A minibinder for bacterial UDP-N-acetylglucosamine 2-epimerase

The target is bacterial UDP-N-acetylglucosamine 2-epimerase, an enzyme that supplies a sugar building block for cell-surface polysaccharides. The site spans several helices and the loops beside them, mixing exposed tyrosines, prolines and leucines with charged side chains.

Target sequence: MLDAVLYNRKLAEERSRILEQLDLKPREFLLITLHRAENTDDPRRMRSIVAALNELSVPAVFPMHPRTRNRLKQMELSLSNPLVQVIEPVGYLDMLRLEANAKKILTDSGGVQKEAFFLQVPVITMRDETEWVETVEQGANRLTGADKTAILEAVERFEVDFTRISSVFGDGRAAERIVDHLMRDSEL

The starting binder has 63 residues, with two helices joined by a loop.

Starting sequence: SERALQIVRNSFILFLQHFEEDYEEYMDDDDDYEEEFEKYLKIYLEDFEDILEAARELLEENQ

Backbone model:
């Protein structure tokens, strides 16, 4: 899986123009995804997350699913921060290009958490739990739930030294151990 | 080579998993997103063709 993610990252760099289209510079923006029902169907969680996003001090891009857009409208919540650029959902290669070039990723997606870990991008997970426990234990994934203060603190202060875990990605043997742990823990 | 084949296989698995996750979000029973899904599907089909072309080239380079 790691080798495939890295291969597809290279393909995305060759084929995607999303950074140029959005005038984004590598590692100078946040990527936001928010679409899991535990968040989008809970007005209290959504209100807290939106409040955090409205206080971001770093440029961000937010490919927003129609379902999330409609839920915000129903809850009368609005993203008022000009640093947060809301765009239409993007395809696989465009998303991978955004993930690989983000400074940090704010997400509630399980797939994005896994991809961020393989791409060596710090991920802030707006859920209370994750199936990717090893990524949290390695210090590459910070769980904040929907807590505004925790989200903003993680955006400002959560840093990952991937050189301390880079041996995991460098020789394939270390990546195999992590994948084996993740697959073993997901079995019942 | 075996390594090139494994990269190709895993790339399609990752693509399909990503598409399935997004498809479920578009086809929620409570919402009508058919027009937006059609636009998204066209983007995914283009990406699929790109991945297929790259996989073909990878296999040829590693023969």
């Amino acid at each position: 899986m790691l080798d495939a993610v890295l291969y597809n990252r290279k393909l995305a760099e060759e084929r995607s123009r999303i950074l140029e289209q959005l005038d984004l510079k590598p590692r100078e923006f946040l990527l936001i995804t928010l679409h899991r029902a535990e968040n989008t169907d809970d007005p209290r969680r959504m209100r807290s997350i939106v409040a955090a996003l409205n206080e971001l001090s770093v440029p961000a891009v937010f490919p927003m699913h129609p379902r999330t857009r409609n839920r915000l409208k129903q809850m009368e919540l609005s993203l008022s921060n000009p640093l947060v650029q809301v765009i239409e959902p993007v395809g696989y290669l465009d998303m991978l290009r955004l993930e690989a070039n983000a400074k940090k990723i704010l997400t509630d997606s399980g797939g994005v958490q896994k991809e961020a870990f393989f791409l060596q991008v710090p991920v802030i997970t707006m859920r209370d739990e994750t199936e990717w426990v090893e990524t949290v234990e390695q210090g590459a994934n910070r769980l904040t739930g929907a807590d505004k203060t925790a989200i903003l603190e993680a955006v400002e202060r959560f840093e990952v030294d991937f050189t301390r875990i880079s041996s995991v990605f460098g020789d394939g043997r270390a990546a195999e151990r992590i994948v084996d742990h993740l697959m073993r823990d997901s079995e019942l | 080579s075996e390594r090139a084949l494994q990269i190709v296989r895993n790339s399609f698995i990752l693509f399909l998993q990503h598409f399935e996750e997004d498809y479920e979000e578009y086809m929620d029973d409570d919402d009508d997103y058919e027009e937006e899904f059609e636009k998204y599907l066209k983007i995914y089909l283009e990406d699929f063709e790109d991945i297929l072309e790259a996989a073909r080239e990878l296999l040829e380079e590693n023969q």

All structures and binding outcomes here come from computation, not measurement. Each candidate is made by editing the incumbent, the best binder so far.

The first candidate puts tryptophan in place of Tyr26, in the first helix, and is predicted to bind far better. The tyrosine rests against target Pro66, while the tryptophan reaches both Pro66 and Pro89. Proline rings pair well with aromatic faces, so the broader indole plausibly helps by covering two at once. The edit is carried forward.

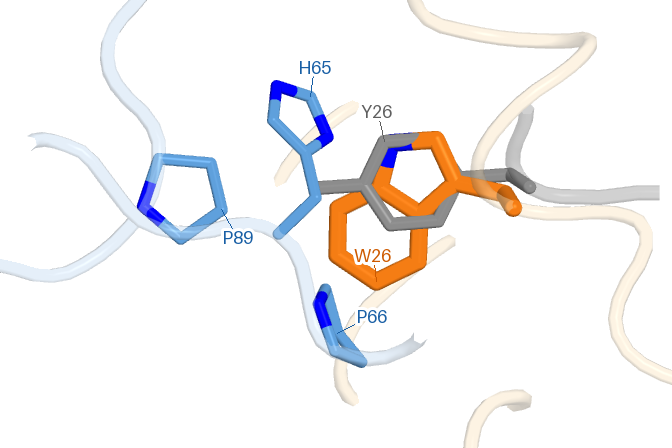
Tryptophan in place of Tyr26 near target His65, Pro66 and Pro89, with the old side chain gray, the new one orange and target residues blue. The close-ups each come from a single predicted structure, whose polar contacts are dashed; a bond that most other predictions lack is treated as absent in the text.

The next candidate has glutamine in place of Tyr44, tryptophan in place of Glu53 and phenylalanine in place of Ala55, all in the second helix. The predicted effect is strongly negative. Gln44 adds hydrogen bonds to the target backbone at Val90 and Tyr92, and Phe55 meets target Tyr7. However, Trp53 only grazes target Arg15, with which the glutamate forms a salt bridge. Trading that pair for a poorly engaged ring may outweigh the gains.

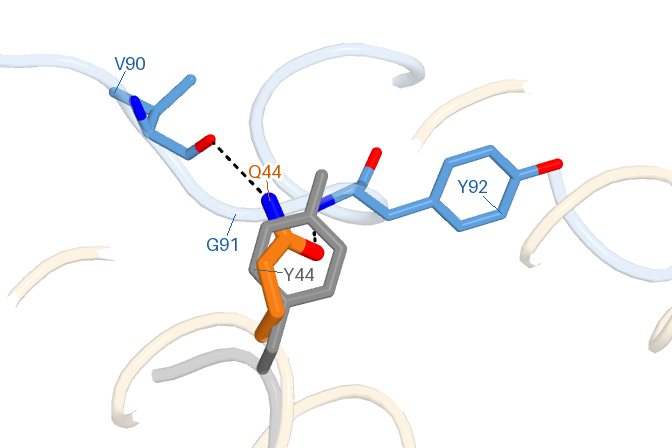
Glutamine in place of Tyr44, with target Val90, Gly91 and Tyr92.

With tyrosine in place of Phe15, isoleucine in place of His18 and isoleucine in place of Met27, the design is much less likely to bind, by the model. In the incumbent's first helix, Phe15 and His18 both lie against target Tyr92, His18 also hydrogen-bonds to target Glu115, and Met27 has no consistent partner. The candidate cannot be placed reliably on the target, so disruption of this patch is only a possible cause.

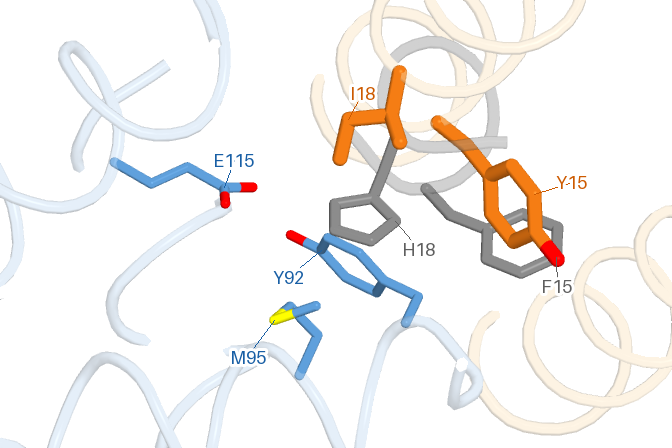
Isoleucine in place of His18 and tyrosine in place of Phe15, with target Tyr92, Met95 and Glu115.

Isoleucine in place of Leu14, valine in place of Ile51 and arginine in place of Ala54 are together expected to hurt greatly. Leu14, on the first helix, fits against target Met1, Ala4 and Val5; isoleucine exchanges the last two for target Tyr92. Val51 shifts from target Leu11 to Asn8, and Arg54 gains a salt bridge to target Glu14. The altered hydrophobic fit may cost more than the new charge pair returns.

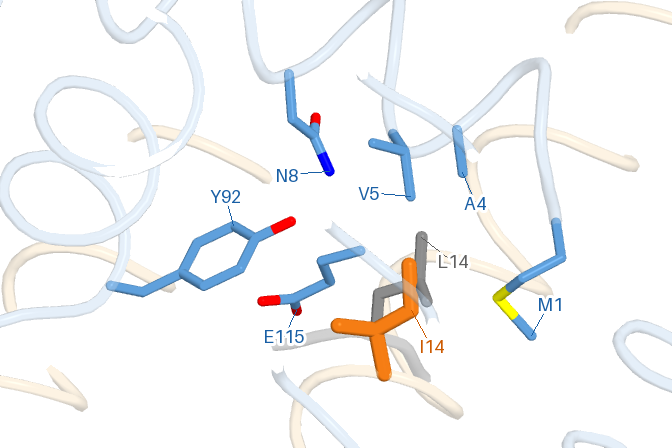
Isoleucine in place of Leu14, with target Met1, Ala4, Val5 and Tyr92.

Aspartate in place of Asn10, in the first helix, is computed to be highly unfavorable. Either residue touches target Met1, but binder Arg3 and Ile7 both lose contact with target Asp3. One reading is that an added negative charge is poorly tolerated near that acidic residue and unsettles this end of the helix.

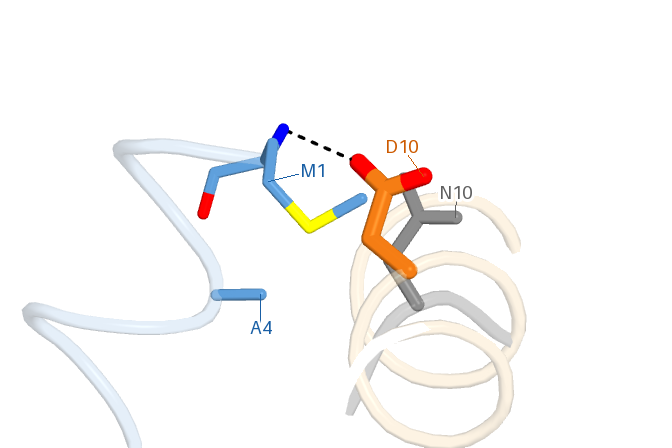
Aspartate in place of Asn10, with target Met1 and Ala4.

A candidate with tyrosine in place of Ile7, methionine in place of Asp47 and methionine in place of Ala55 is predicted to bind far worse. In the incumbent, Ile7 sits against target Asp3 and Tyr7, Ala55 lies at the edge of that tyrosine, and Asp47 hydrogen-bonds to the backbone of target Tyr92. No dependable complex emerges for the candidate, which leaves crowding and the loss of that bond as guesses.

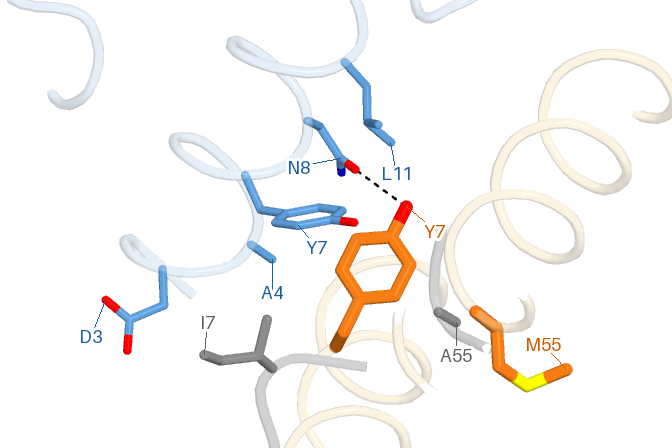
Tyrosine in place of Ile7 and methionine in place of Ala55, with target Asp3, Tyr7 and Leu11.

For arginine in place of His18, valine in place of Glu25 and glutamine in place of Tyr44, the predicted effect is positive. Arg18 stays against target Tyr92, hydrogen-bonds to target Ser109 and turns a hydrogen bond with target Glu115 into a salt bridge, as suits a long, positive side chain. Val25 gives up a hydrogen bond to target His35 but rests against both His35 and His65. Gln44 again bonds to the target backbone, hinting that its companions caused the earlier setback. All three edits pass into the incumbent, their separate shares unknown.

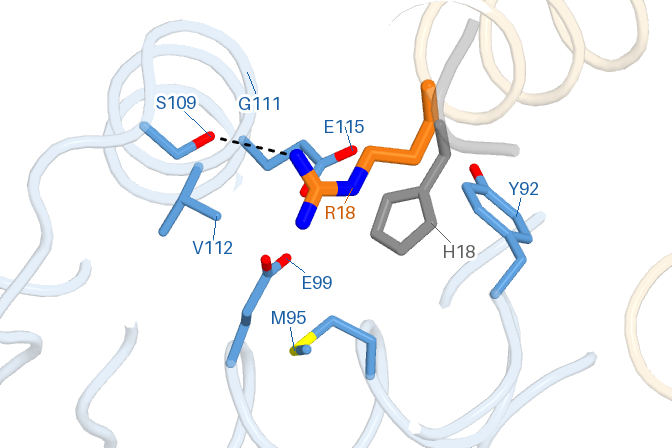
Arginine in place of His18, with target Tyr92, Ser109 and Glu115.

Combining isoleucine in place of Leu14, leucine in place of Asp47 and phenylalanine in place of Leu58 is expected to hurt severely. Positions 14 and 58 keep their partners. Leu47 lies along target Gly91, Tyr92 and Leu93 but cannot make the aspartate's hydrogen bonds to the backbone there. Covering backbone amides without satisfying them is costly and may explain the drop.

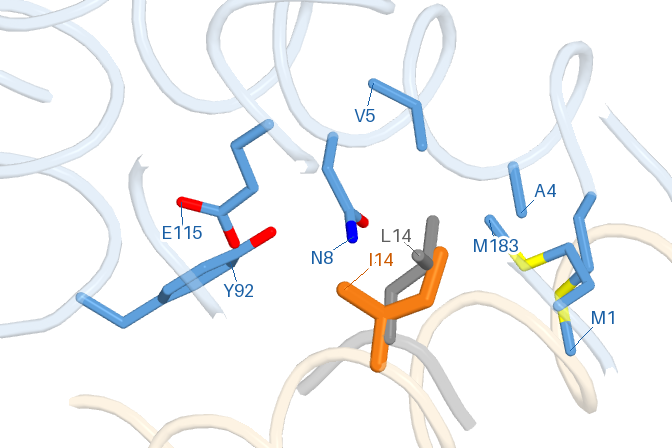
Isoleucine in place of Leu14, with target Met1, Ala4 and Val5.

Arginine in place of Tyr33, methionine in place of Ile43 and proline in place of Ala54 make the design far less likely to bind, by the model. In the binder's loop, Arg33 loses the tyrosine's hydrogen bond to target Asn70 and brings a positive charge close to target Arg69. Met43 gains contact with target Val90, while positions 54 and 58 stop packing against target Tyr7. Charge repulsion and a helix distorted by proline are both plausible causes.

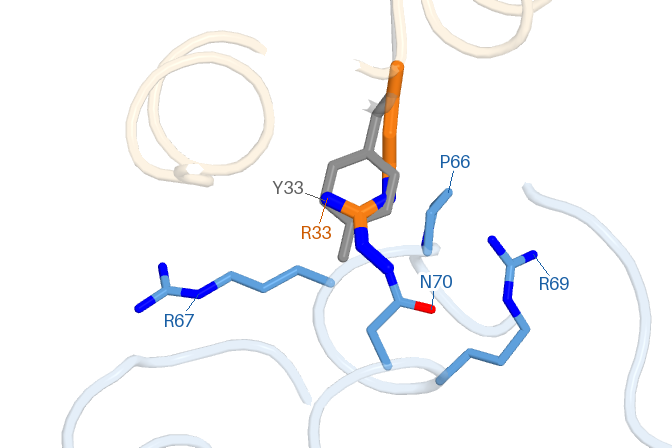
Arginine in place of Tyr33, with target Pro66, Arg67, Arg69 and Asn70.

Threonine in place of Ile13, lysine in place of Glu21 and glutamate in place of Asp50 leave predicted binding about the same, and the incumbent stays. Position 13 hardly meets the target, and Glu50 preserves the salt bridge to target Arg15. Lys21 drops the hydrogen bonds to target Ser109 and Gly111, so these are either dispensable or offset, perhaps by a new bridge from binder Glu57 to target Arg15.

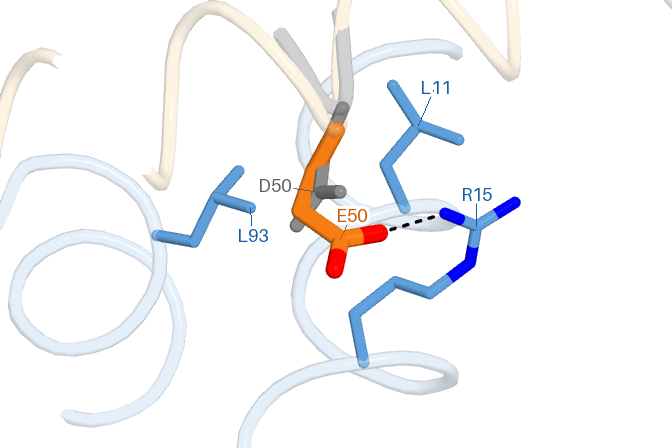
Glutamate in place of Asp50, with target Leu11, Arg15 and Leu93.

Isoleucine in place of Asp50, in the second helix, is computed to be roughly neutral and is not adopted here. The salt bridge to target Arg15 gives way to packing against the same arginine, and contact with target Leu93 remains. Arginine has a nonpolar stem as well as a charged tip, which may let it accept either partner.

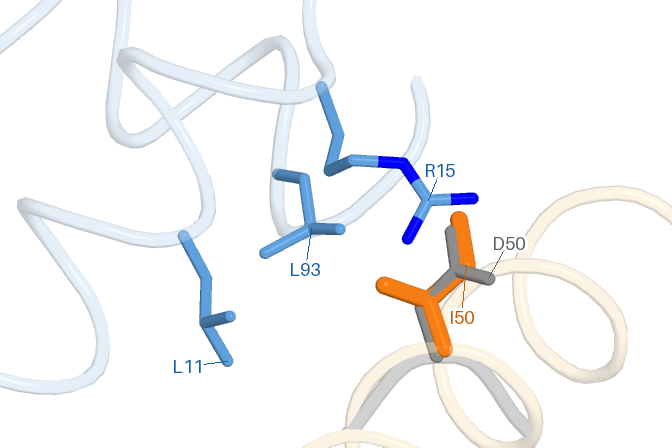
Isoleucine in place of Asp50, with target Leu11, Arg15 and Leu93.

Glutamate in place of Arg3 has little predicted effect, so the incumbent stands. The salt bridge to target Asp3 disappears, and the glutamate finds no regular partner. At the tip of the first helix this pair is probably exposed to water, where opposite charges gain little by meeting.

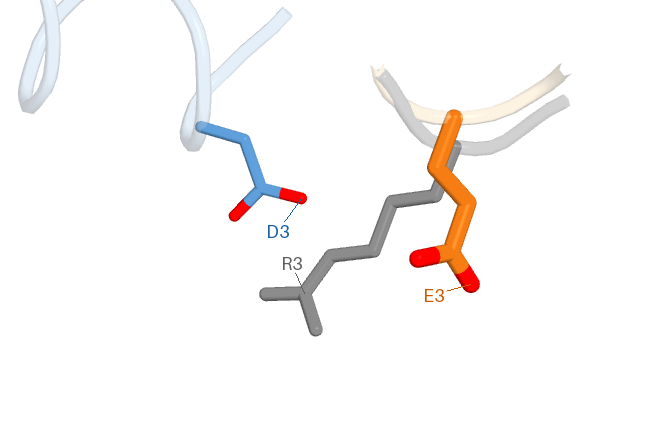
Glutamate in place of Arg3, with target Asp3.

With threonine in place of Ile7, glutamine in place of Phe15 and glutamine in place of Ile43, the candidate is predicted to bind much worse. Thr7 still touches target Tyr7, and Gln15 target Tyr92, but polar side chains probably cover these rings less well than hydrophobic ones. Gln43 settles against target Gly91, while binder Gln44 loses both that contact and its hydrogen bond to the target backbone.

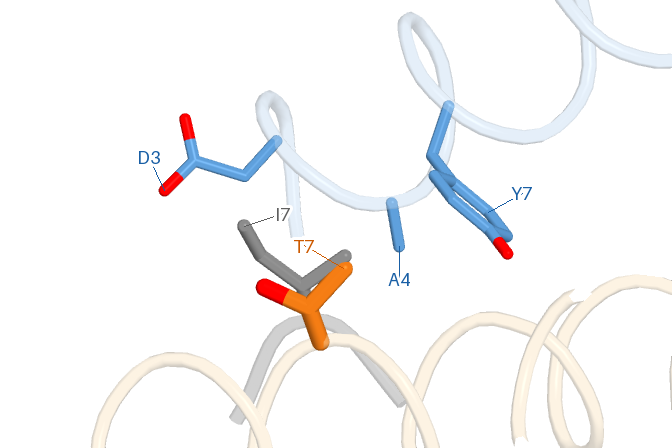
Threonine in place of Ile7, with target Asp3, Ala4 and Tyr7.

Alanine in place of Ile7, asparagine in place of Arg18 and glutamine in place of Tyr33 are computed to be very unfavorable. Ala7 no longer reaches target Asp3 or Tyr7, Asn18 loses the links to target Ser109 and Glu115, and Gln33 keeps target Pro66 but not Arg67 or Asn70. Smaller side chains thin the interface in three places, any of which could matter.

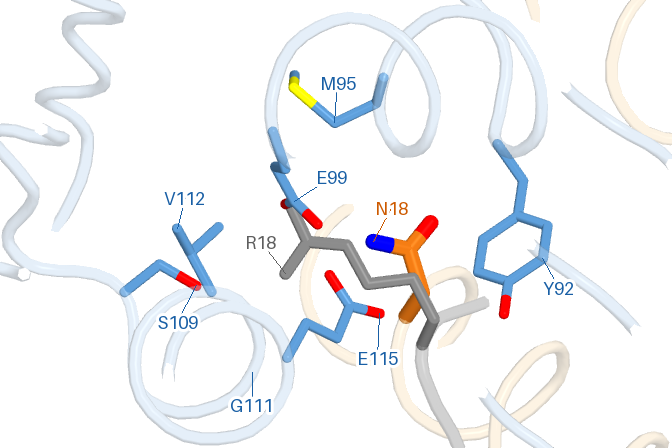
Asparagine in place of Arg18, with target Tyr92, Ser109 and Glu115.

Methionine in place of Glu36, early in the second helix, is expected neither to help nor to hurt, and is set aside. Both side chains lean on target Pro66, suggesting that a long, flexible chain serves here with or without a charge.

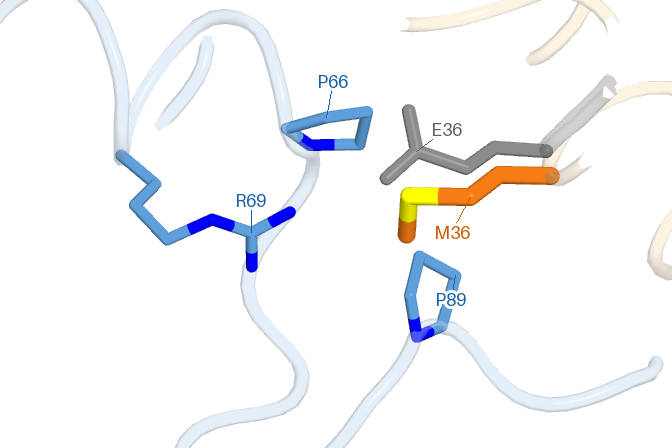
Methionine in place of Glu36, with target Pro66, Arg69 and Pro89.

Glutamate in place of Gln17, histidine in place of Tyr33 and isoleucine in place of Asp50 are together expected to help. On the first helix, Gln17 only brushes target Lys114, whereas Glu17 forms a salt bridge with it. His33 keeps a ring against target Pro66 and a hydrogen bond to target Asn70, and Ile50 again lies against target Arg15 and Leu93. Binder Lys39 also pairs with target Glu88. Since Ile50 alone is neutral, the new charge pairs are a plausible source of the gain. This candidate becomes the incumbent.

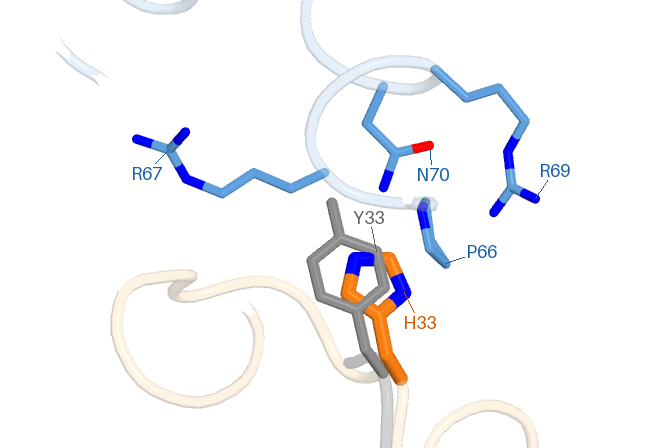
Histidine in place of Tyr33, with target Pro66, Arg67, Arg69 and Asn70.

For threonine in place of Ile13, asparagine in place of Asp29 and aspartate in place of Glu36, the predicted effect is negative. Position 13 remains marginal, and loop position 29 still touches target Arg67. The shorter Asp36 keeps the incumbent's salt bridge to target Arg69 but loses target Pro66, and binder Lys39 parts from target Glu88. The shorter reach may be responsible, which would fit the tolerance for methionine.

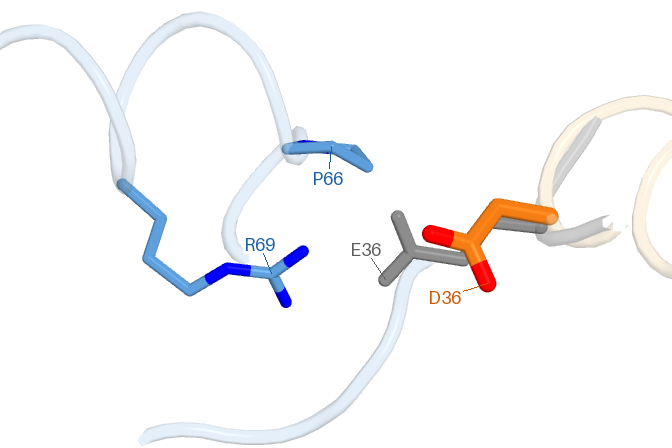
Aspartate in place of Glu36, with target Pro66 and Arg69.

Serine in place of Asp28, at the end of the first helix, is predicted to bind about as well as the incumbent and is not kept. A salt bridge to target Arg67 becomes a hydrogen bond and close contact with the same residue, apparently an even trade.

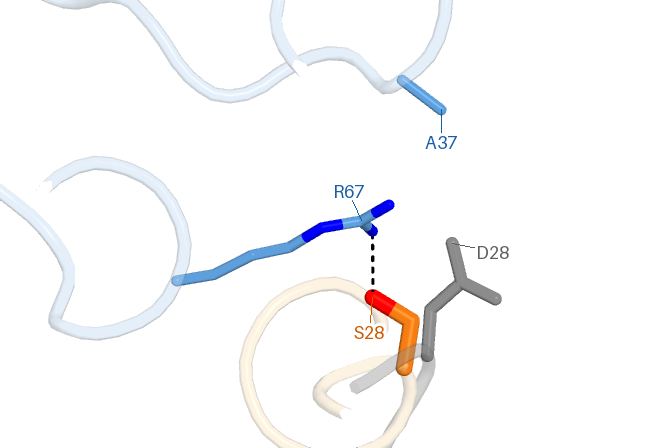
Serine in place of Asp28, with target Ala37 and Arg67.

The best design overall carries Glu17, Arg18, Val25, Trp26, His33, Gln44 and Ile50. It is predicted to bind far better than the starting binder, and its interface is modelled with confidence.

Final sequence: SERALQIVRNSFILFLERFEEDYEVWMDDDDDHEEEFEKYLKIQLEDFEIILEAARELLEENQ

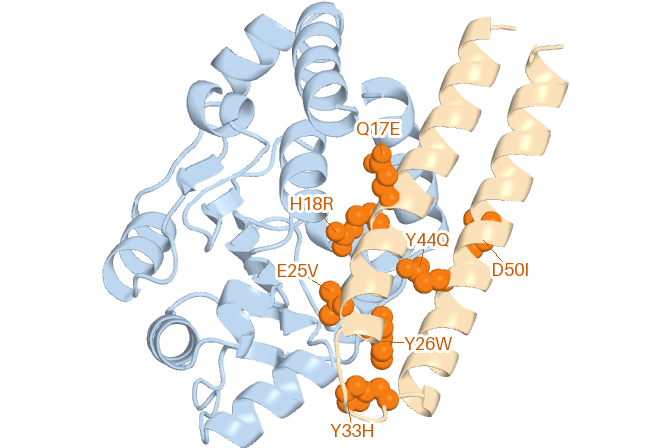
The final complex, with the target pale blue, the binder pale orange and side chains that differ from the start as orange spheres.

Against this target, the predictions most clearly favor a broad aromatic ring at binder position 26, beside target Pro66. Evidence from grouped edits supports hydrophobic Ile7, Leu14, Phe15 and Ile51 against the target's first helix and Tyr92, with Gln44 and Asp47 bonding to the exposed target backbone at Tyr92 and Leu93. It also supports arginine at 18 facing target Glu115, glutamate at 17 facing target Lys114, a hydrogen-bonding ring at 33 and a side chain at 36 long enough to reach target Pro66. Binder positions 3, 28 and 50 tolerate losing their salt bridges. The predictions favor avoiding aspartate at 10 and, less certainly, small or polar replacements at 7 and 15, nonpolar ones at 47, positive charge at 33 and proline at 54.